# Designing a minibinder against a NADAR domain-containing protein

A methionine in a surface loop is the landmark of this site on the target, a NADAR domain-containing protein. Two prolines and a tyrosine lie nearby, along with several lysines and an arginine. The starting design is a helical minibinder of 91 residues.

Target: MTPPSPDTIYFYAQTDPYAEFSNFAPYGVCFEDIWWPTVEHYFQAMKFHDAAYRTRIRRCQKPKDAKALGMTRKIPLRADWEEVKDDIMYAAVLCKFRTHGAPRQLLLGTGDAPLVENAPMDAYWGCGPDGLGLNKLGRILMRVRGELAEDAAALNR

Starting binder: MKITVTKEQRELILAILTLIFRGVANKAEVNEDFGEIYMYMEDNGLESLYFDLKKVDGSKEDVEVDERQVEGLLKAFEMYLKAIEKEEEEQ

This is the structural model for those sequences.
């Protein structure tokens, strides 16, 4: 008898109980001794090489404001953005869940369930408007979940 | 302020939201007008409206919706049509 597949977990910034998975959740990350308030602040800032603009994004109180600043096209994107954006997101998400115990335990508690960012306006990172989006953020979360499980196994030895 | 929307109106609202979502999802990162629509829709709770209406039992005839979200939807649709028109003129 084949065990039933785990139900898909959909997450979005305002949706309890998995709001912690959102890049907007208030779990900061540290890179090169610089602390960023959320994954969203870091991700949006890394679109640009300009140090002053990165600092402006980092200092936003709300991740929504950081997102708005990151969506400008009045400042040139880094030339390699399309080549590096997945790696940047992965590094930030891994850092978040390695740094913060509560979201880490929630993510580990999802077992093998598929994780989908329920973002109808984002077909690259989320589910997209028709559910046919690439769900790159959900895929990164599932990858990070596996790496965290390995970290937890090492600690228990 | 709440207003009552019928099943047919709910289906129309969902169709309009889906249309705008498709346009925004493909263009918000590369077109400033569609980026503005994206942020406007977030600020006015239009993704929440979408999810709330998608969860409504298919047998329900009428539901209540925040009038401000419907006003926001109408504004977002106007912005979308203008952005598409401007884009076509620039080609």
């Amino acid at each position: 008898m084949t065990p039933p597949s785990p139900d898909t977990i959909y997450f979005y910034a305002q949706t309890d109980p998995y709001a912690e998975f959102s890049n907007f959740a208030p779990y900061g990350v540290c890179f090169e001794d610089i602390w960023w308030p959320t994954v969203e602040h870091y991700f949006q800032a890394m679109k640009f090489h300009d140090a002053a603009y990165r600092t402006r994004i980092r200092r936003c109180q709300k991740p929504k404001d950081a997102k708005a600043l990151g969506m400008t096209r009045k400042i040139p994107l880094r030339a390699d953005w399309e080549e590096v954006k997945d790696d940047i997101m992965y590094a930030a998400v891994l850092c978040k869940f390695r740094t913060h115990g509560a979201p880490r335990q929630l993510l580990l508690g999802t077992g093998d369930a598929p994780l989908v960012e329920n973002a109808p306006m984002d077909a690259y990172w989320g589910c997209g408007p028709d559910g046919l989006g690439l769900n790159k953020l959900g895929r990164i979360l599932m990858r990070v979940r596996g790496e965290l499980a390995e970290d937890a196994a090492a600690l228990n030895r | 302020m709440k207003i009552t929307v019928t099943k047919e109106q709910r289906e129309l609202i969902l169709a309009i939201l889906t249309l705008i979502f498709r346009g925004v999802a493909n263009k918000a990162e590369v077109n400033e007008d569609f980026g503005e629509i994206y942020m406007y829709m977030e600020d006015n709770g239009l993704e929440s409206l979408y999810f709330d209406l998608k969860k409504v039992d298919g047998s329900k005839e009428d539901v209540e919706v925040d009038e401000r979200q419907v006003e926001g939807l109408l504004k977002a649709f106007e912005m979308y049509l203008k952005a598409i028109e401007k884009e076509e003129e620039e080609q």

All structures and changes in binding described here are predictions, with nothing measured. Each mutant is compared with the parent, the best design so far. Mutated residues belong to the binder, and the partners they contact belong to the target.

## 1. Phe21Tyr + Tyr38Phe + Asp43Ser + Phe51Arg

Phe21 rests on Pro120 and Met121, and Phe51 on Asn118 and Pro120. Tyr38 hydrogen-bonds to Lys67 and contacts Met71 and Met121, while Asp43 forms a salt bridge with Lys64. The modelled interface deteriorates sharply. No reliable placement emerges for the binder, and no single mutation can be blamed.

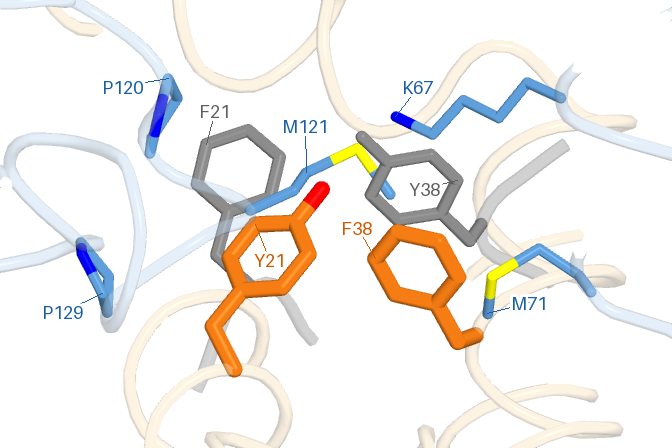
Tyr38Phe and Phe21Tyr near the target's Lys67, Met71 and Met121, with old side chains gray, new ones orange and target residues blue. Each close-up shows one of several predicted models, with close polar atoms joined by dashes; a bond that most other predictions lack is treated as absent in the text.

## 2. Phe21Arg + Glu29Gln + Glu32Arg + Glu42Met

Besides Phe21, this changes three glutamates: Glu29 pairs with Lys47 and Arg73, Glu32 grazes Lys74, and Glu42 pairs with Lys67. The predicted effect is strongly negative. The binding mode becomes uncertain, plausibly because so much negative charge is lost opposite a basic surface.

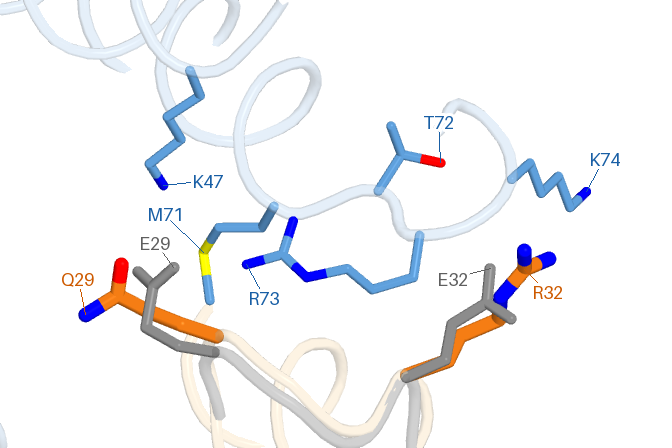
Glu29Gln and Glu32Arg, overlaid on the parent's pose, near the target's Lys47, Arg73 and Lys74.

## 3. Phe21Tyr + Tyr38Trp

Both original rings lean on Met121. The mutant scores far below the parent. Its position is unresolved; an added hydroxyl or a larger ring may fit poorly around the methionine.

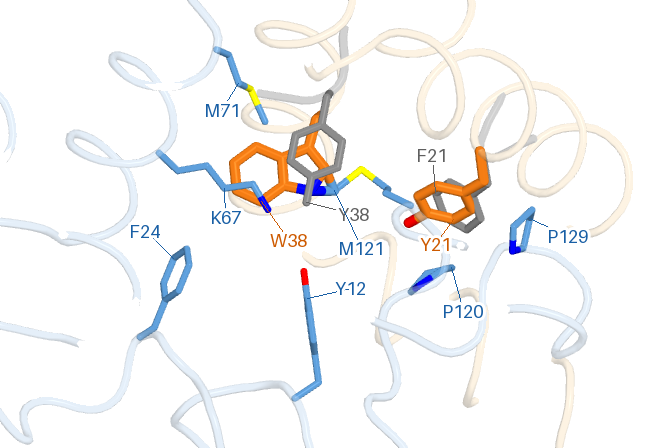
Tyr38Trp and Phe21Tyr near the target's Lys67, Met71, Pro120 and Met121.

## 4. Phe21Met + Glu29Asp + Phe51Gln + Gly58Pro

Phe21 and Phe51 share Pro120, Glu29 pairs with Lys47 and Arg73, and Gly58 has no lasting partner. The modelled interface is essentially unchanged in quality, so the parent stays.

Met21 keeps the Met121 contact, and Asp29 loses the salt bridges but retains a backbone hydrogen bond to Arg73. The binder's Val24 leaves Met121 and its Ala25 leaves Pro129. New hydrogen bonds may compensate: Gln51 to the target's Asn118, and Tyr50 to the target's Pro129 backbone.

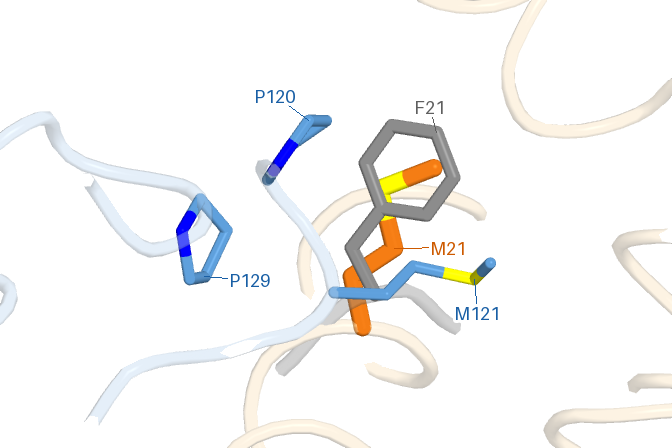
Phe21Met beside the target's Pro120, Met121 and Pro129.

## 5. Phe21Tyr + Arg22Asn

Next to Phe21 in the first helix, Arg22 lies against Pro129 and pairs with Asp130. These mutations are predicted to destabilize the complex greatly. No dependable pose results. Every mutant with Tyr21 has fared this way, suggesting an unwelcome hydroxyl, though it is never tested alone.

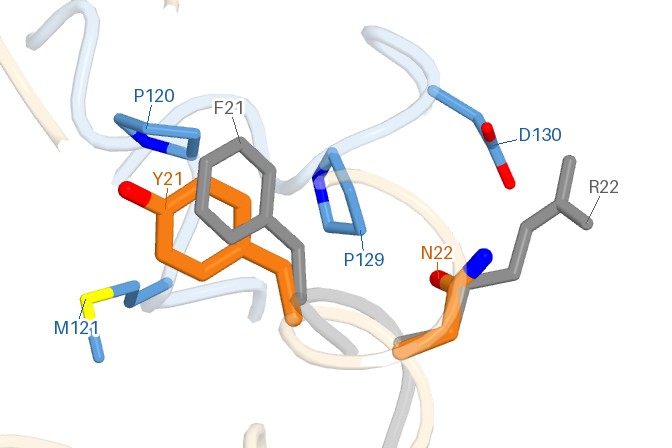
Phe21Tyr and Arg22Asn near the target's Pro120, Met121, Pro129 and Asp130.

## 6. Arg22His + Glu29Trp + Met39Gln + Phe51Gln

Arg22 and Glu29 supply salt bridges, Met39 covers Ala68 and Met71, and Phe51 covers Asn118 and Pro120. The modelled interface deteriorates badly. With the pose uncertain, the cause is too, but Gln51 was tolerated in mutant 4, which points toward the other mutations.

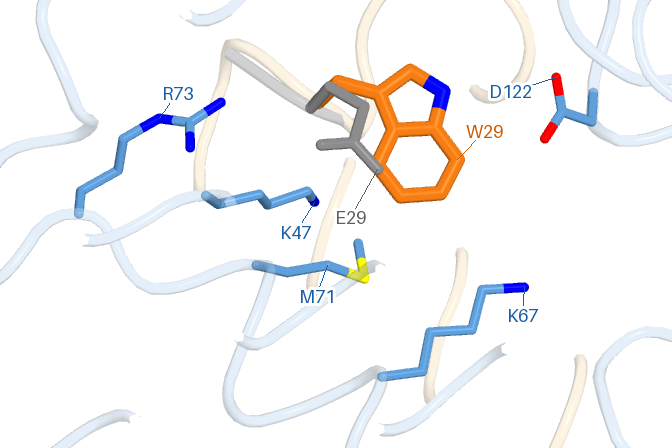
Glu29Trp near the target's Lys47, Met71 and Arg73.

## 7. Arg22Glu + Ala25Val + Ala28Met + Asp43Asn

Arg22 pairs with Asp130 and Asp43 with Lys64. Ala25 sits against Met121 and Pro129, and Ala28 brushes Met71. This mutant scores well below the parent, by a wide margin. It has no convincing placement; Glu22 may repel the target's Asp130, and Val25 may crowd the target's loop.

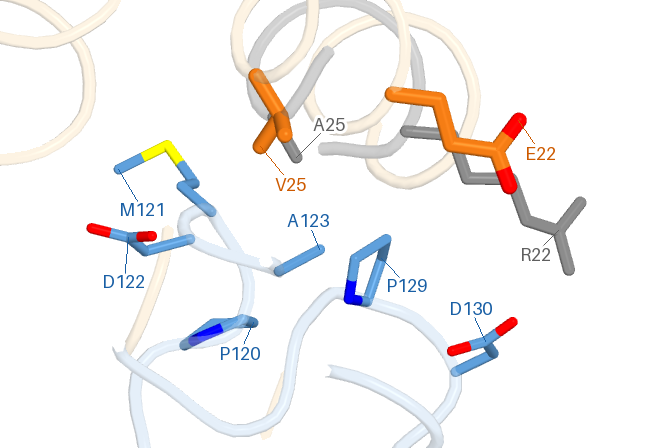
Ala25Val and Arg22Glu near the target's Met121, Pro129 and Asp130.

## 8. Ala25Lys + Met39Leu + Asp43Glu + Tyr50Ile

Ala25 contacts Met121 and Pro129, which Tyr50 also skims. Met39 and Asp43 face the helix bearing Lys64, Ala68 and Met71. The predicted effect is heavily negative. The binder's position is unclear, and a long, charged lysine in an alanine's nonpolar niche is one suspect.

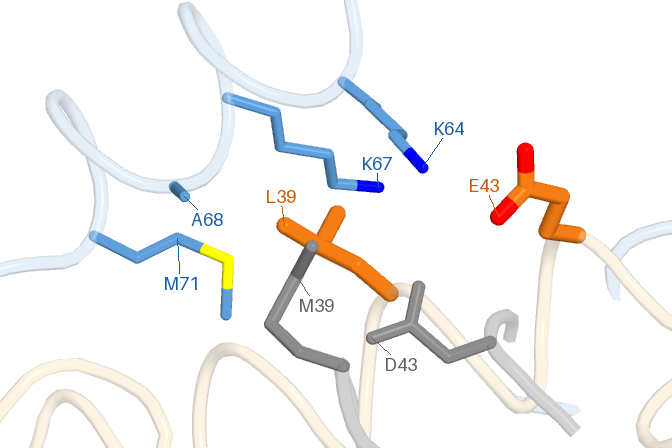
Met39Leu and Asp43Glu beside the target's Lys64, Lys67, Ala68 and Met71.

## 9. Ala25Leu + Tyr38Asn

Ala25 and Tyr38 both touch Met121, and Tyr38 also meets Lys67 and Met71. The pair is predicted to destabilize the complex severely. No trustworthy pose is found. Position 25 may lack room for anything larger, although the short, polar Asn38 could also be responsible.

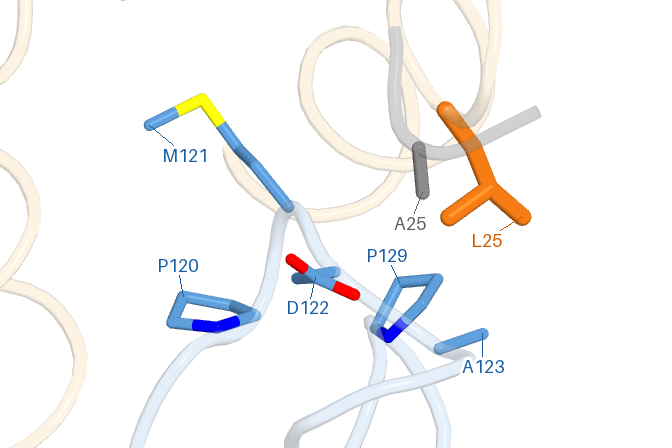
Ala25Leu near the target's Pro120, Met121 and Pro129.

## 10. Val24Ala + Glu29Ile + Glu42Asn + Glu47Leu

Val24 touches Met121, while Glu29 and Glu42 form salt bridges. Glu47 hydrogen-bonds to Tyr12 and lies along Pro120 and Met121. The modelled interface deteriorates steeply. The arrangement is unresolved, perhaps because three carboxylates disappear together.

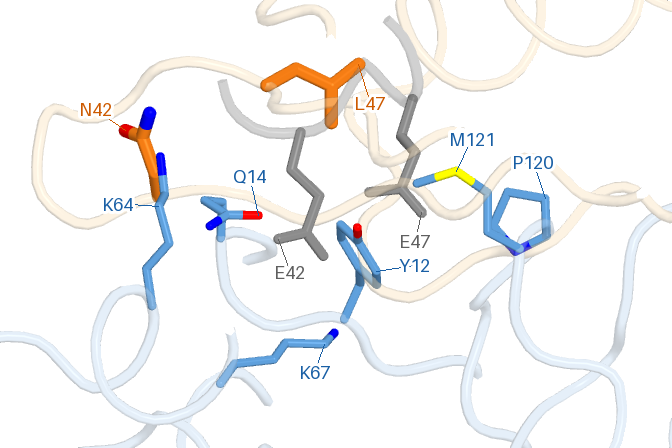
Glu47Leu and Glu42Asn, overlaid on the parent's pose, near the target's Tyr12, Lys67 and Met121.

## 11. Ala28Leu + Glu32Gln + Met39Leu + Phe51Thr

Ala28 and Glu32 only graze Met71 and Lys74, respectively. Met39 covers Ala68 and Met71, and Phe51 covers Asn118 and Pro120. The mutant scores far below the parent.

Leu39 keeps the old partners, but Leu28 and Gln32 make only glancing contacts, and Thr51 hardly reaches Pro120. The binder's Val24 and Ala25 both come away from Met121. Looser packing around that loop is a likely cause.

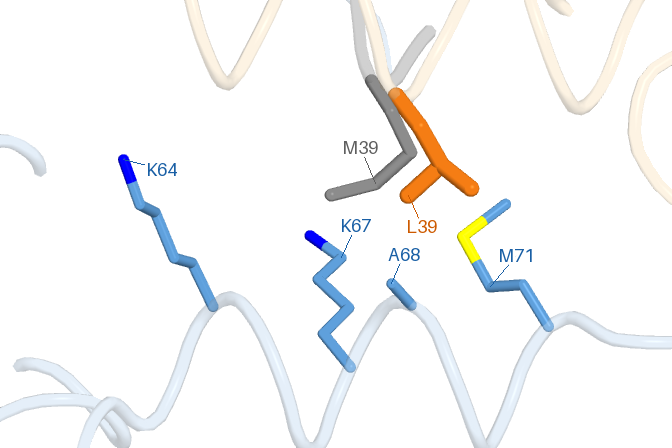
Met39Leu beside the target's Lys67, Ala68 and Met71.

## 12. Met39Trp + Glu47Phe

Met39 lies on Ala68 and Met71, and Glu47 hydrogen-bonds to Tyr12. A large negative effect is predicted. The pose is unreliable; phenylalanine cannot make that bond, and tryptophan may be too bulky at 39.

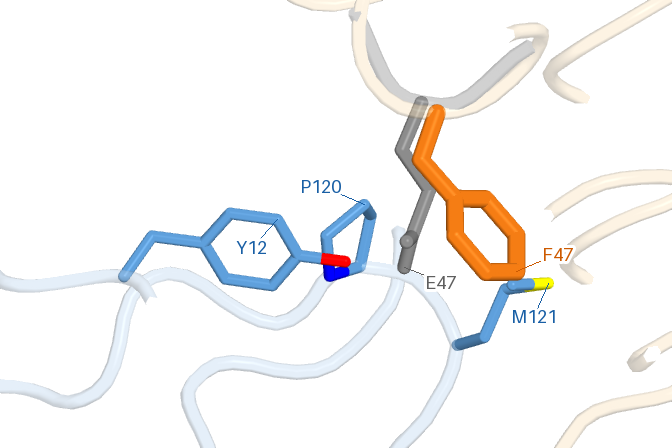
Glu47Phe, overlaid on the parent's pose, near the target's Tyr12, Pro120 and Met121.

## 13. Glu29Gln + Glu47Trp

Glu29 engages Lys47 and Arg73, and Glu47 engages Tyr12, Pro120 and Met121. Again the modelled interface deteriorates greatly. No firm placement emerges. All three hydrophobic replacements at binder position 47 accompany large losses, suggesting that its polar tip matters.

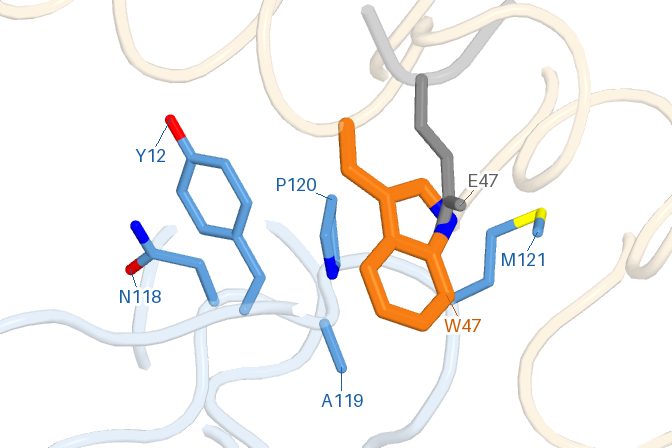
Glu47Trp near the target's Tyr12, Pro120 and Met121.

## 14. Tyr38Met + Met39Phe

Tyr38 hydrogen-bonds to Lys67 and rests against it, Met71 and Met121. Met39 contacts Ala68 and Met71. The mutations are predicted to stabilize the complex, and this mutant becomes the parent.

Met38 keeps the packing without the hydrogen bond, and Phe39 adds contact with Lys67. A flexible chain beside a flat ring may fit this surface more closely, though their contributions cannot be separated. The binder's Glu29 loses its salt bridges in this model.

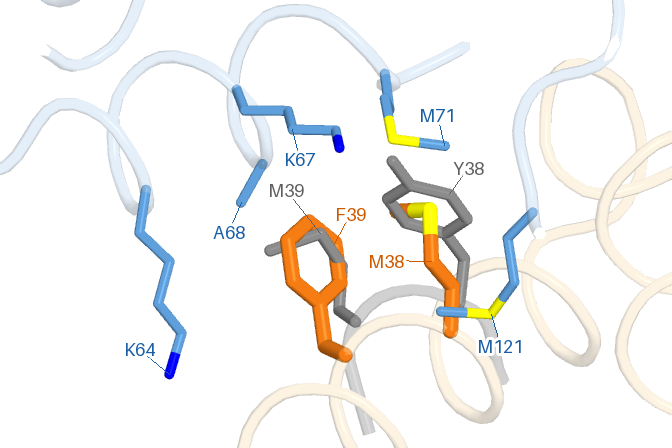
Met39Phe and Tyr38Met beside the target's Lys67, Ala68, Met71 and Met121.

## 15. Val30Ser + Tyr50Phe + Leu73Tyr + Ala76Gly

Tyr50 skims Pro129, and the other three have no steady partners. The modelled interface improves, and all four mutations pass into the new parent.

Phe50 settles on Pro120, and Ser30 makes a backbone hydrogen bond to the target's Arg73, while the binder's Ala25 loses Pro129. Aromatic rings pair well with proline, which may explain the gain. The binder's Tyr73 and Gly76 stay clear of the target, so contacts reveal no role for them.

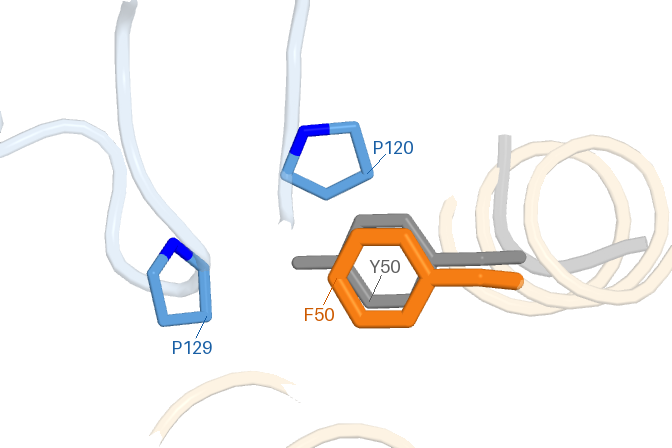
Tyr50Phe beside the target's Pro120 and Pro129.

## 16. Thr18Ile + Glu42Gln

Thr18 brushes Pro129 and Asp130. In this parent, Glu42 pairs with Lys67 and touches Met121. The predicted effect is positive, and both mutations are carried forward.

Ile18 remains peripheral, Gln42 keeps Met121 but gives up the salt bridge, and the binder's Phe51 gains contact with Tyr12. A neutral residue may suit the methionine's surroundings, but the contacts do not clearly explain the gain.

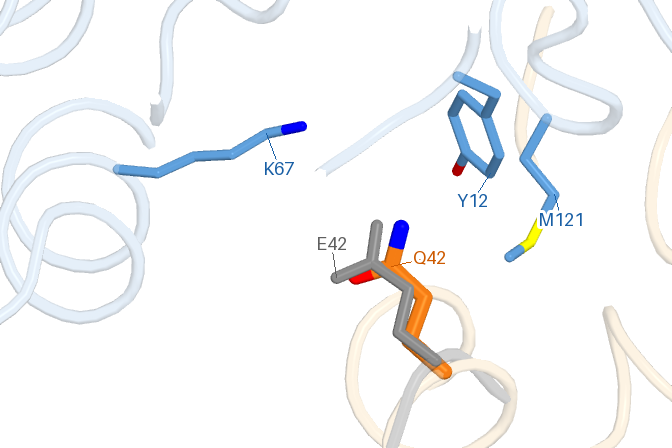
Glu42Gln near the target's Tyr12, Lys67 and Met121.

## 17. Glu29Asn + Phe51Arg

In this parent, Glu29 again has salt bridges to Lys47 and Arg73, plus its backbone hydrogen bond to Arg73. Phe51 covers Tyr12, Asn118 and Pro120. The mutant scores far below the parent and is dropped.

Asn29 merely grazes Met71. Arg51 keeps Tyr12 and hydrogen-bonds to the Asn118 backbone, but leaves Pro120. The binder's Ala25 and Phe50 lose Met121 and Pro129, respectively. Mutant 4 tolerated changes at both mutated positions, so the lost backbone bond or the added positive charge may be what matters.

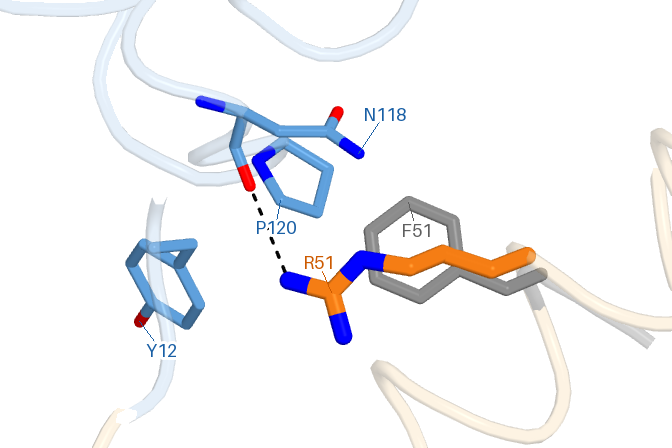
Phe51Arg beside the target's Tyr12, Asn118 and Pro120.

## What this target wants from a binder

Mutant 16 is the best design overall. It scores far above the start, with a confidently modelled interface, and carries Thr18Ile + Val30Ser + Tyr38Met + Met39Phe + Glu42Gln + Tyr50Phe + Leu73Tyr + Ala76Gly.

Final binder: MKITVTKEQRELILAILILIFRGVANKAESNEDFGEIMFYMQDNGLESLFFDLKKVDGSKEDVEVDERQVEGYLKGFEMYLKAIEKEEEEQ

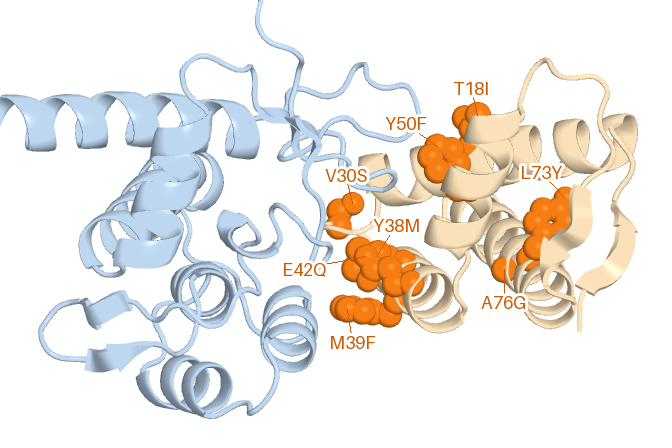
The final complex, with the target pale blue, the binder pale orange and side chains that differ from the start as orange spheres.

The predictions favor a largely nonpolar collar around the target's Met121, formed by the binder's Phe21, Val24, Ala25, Met38 and Met41, with a neutral Gln42 alongside. Phenylalanines suit the neighboring surfaces: binder position 39 against the target's Lys67, Ala68 and Met71, position 50 against Pro120 and Pro129, and position 51 against Tyr12, Asn118 and Pro120.

Around this core, the favored design matches polar groups. The binder's Glu47 bonds to the target's Tyr12, Arg22 pairs with Asp130, Glu29 with Lys47 and Arg73, Glu32 with Lys74, and Asp43 with Lys64. The salt bridge from binder position 42 appears dispensable.

The predictions disfavor designs with tyrosine or arginine at binder position 21, larger residues at 25, hydrophobic residues at 47, arginine at 51, or a lost charge at 22 or 29. Because mutations always came in groups, each warning remains an inference.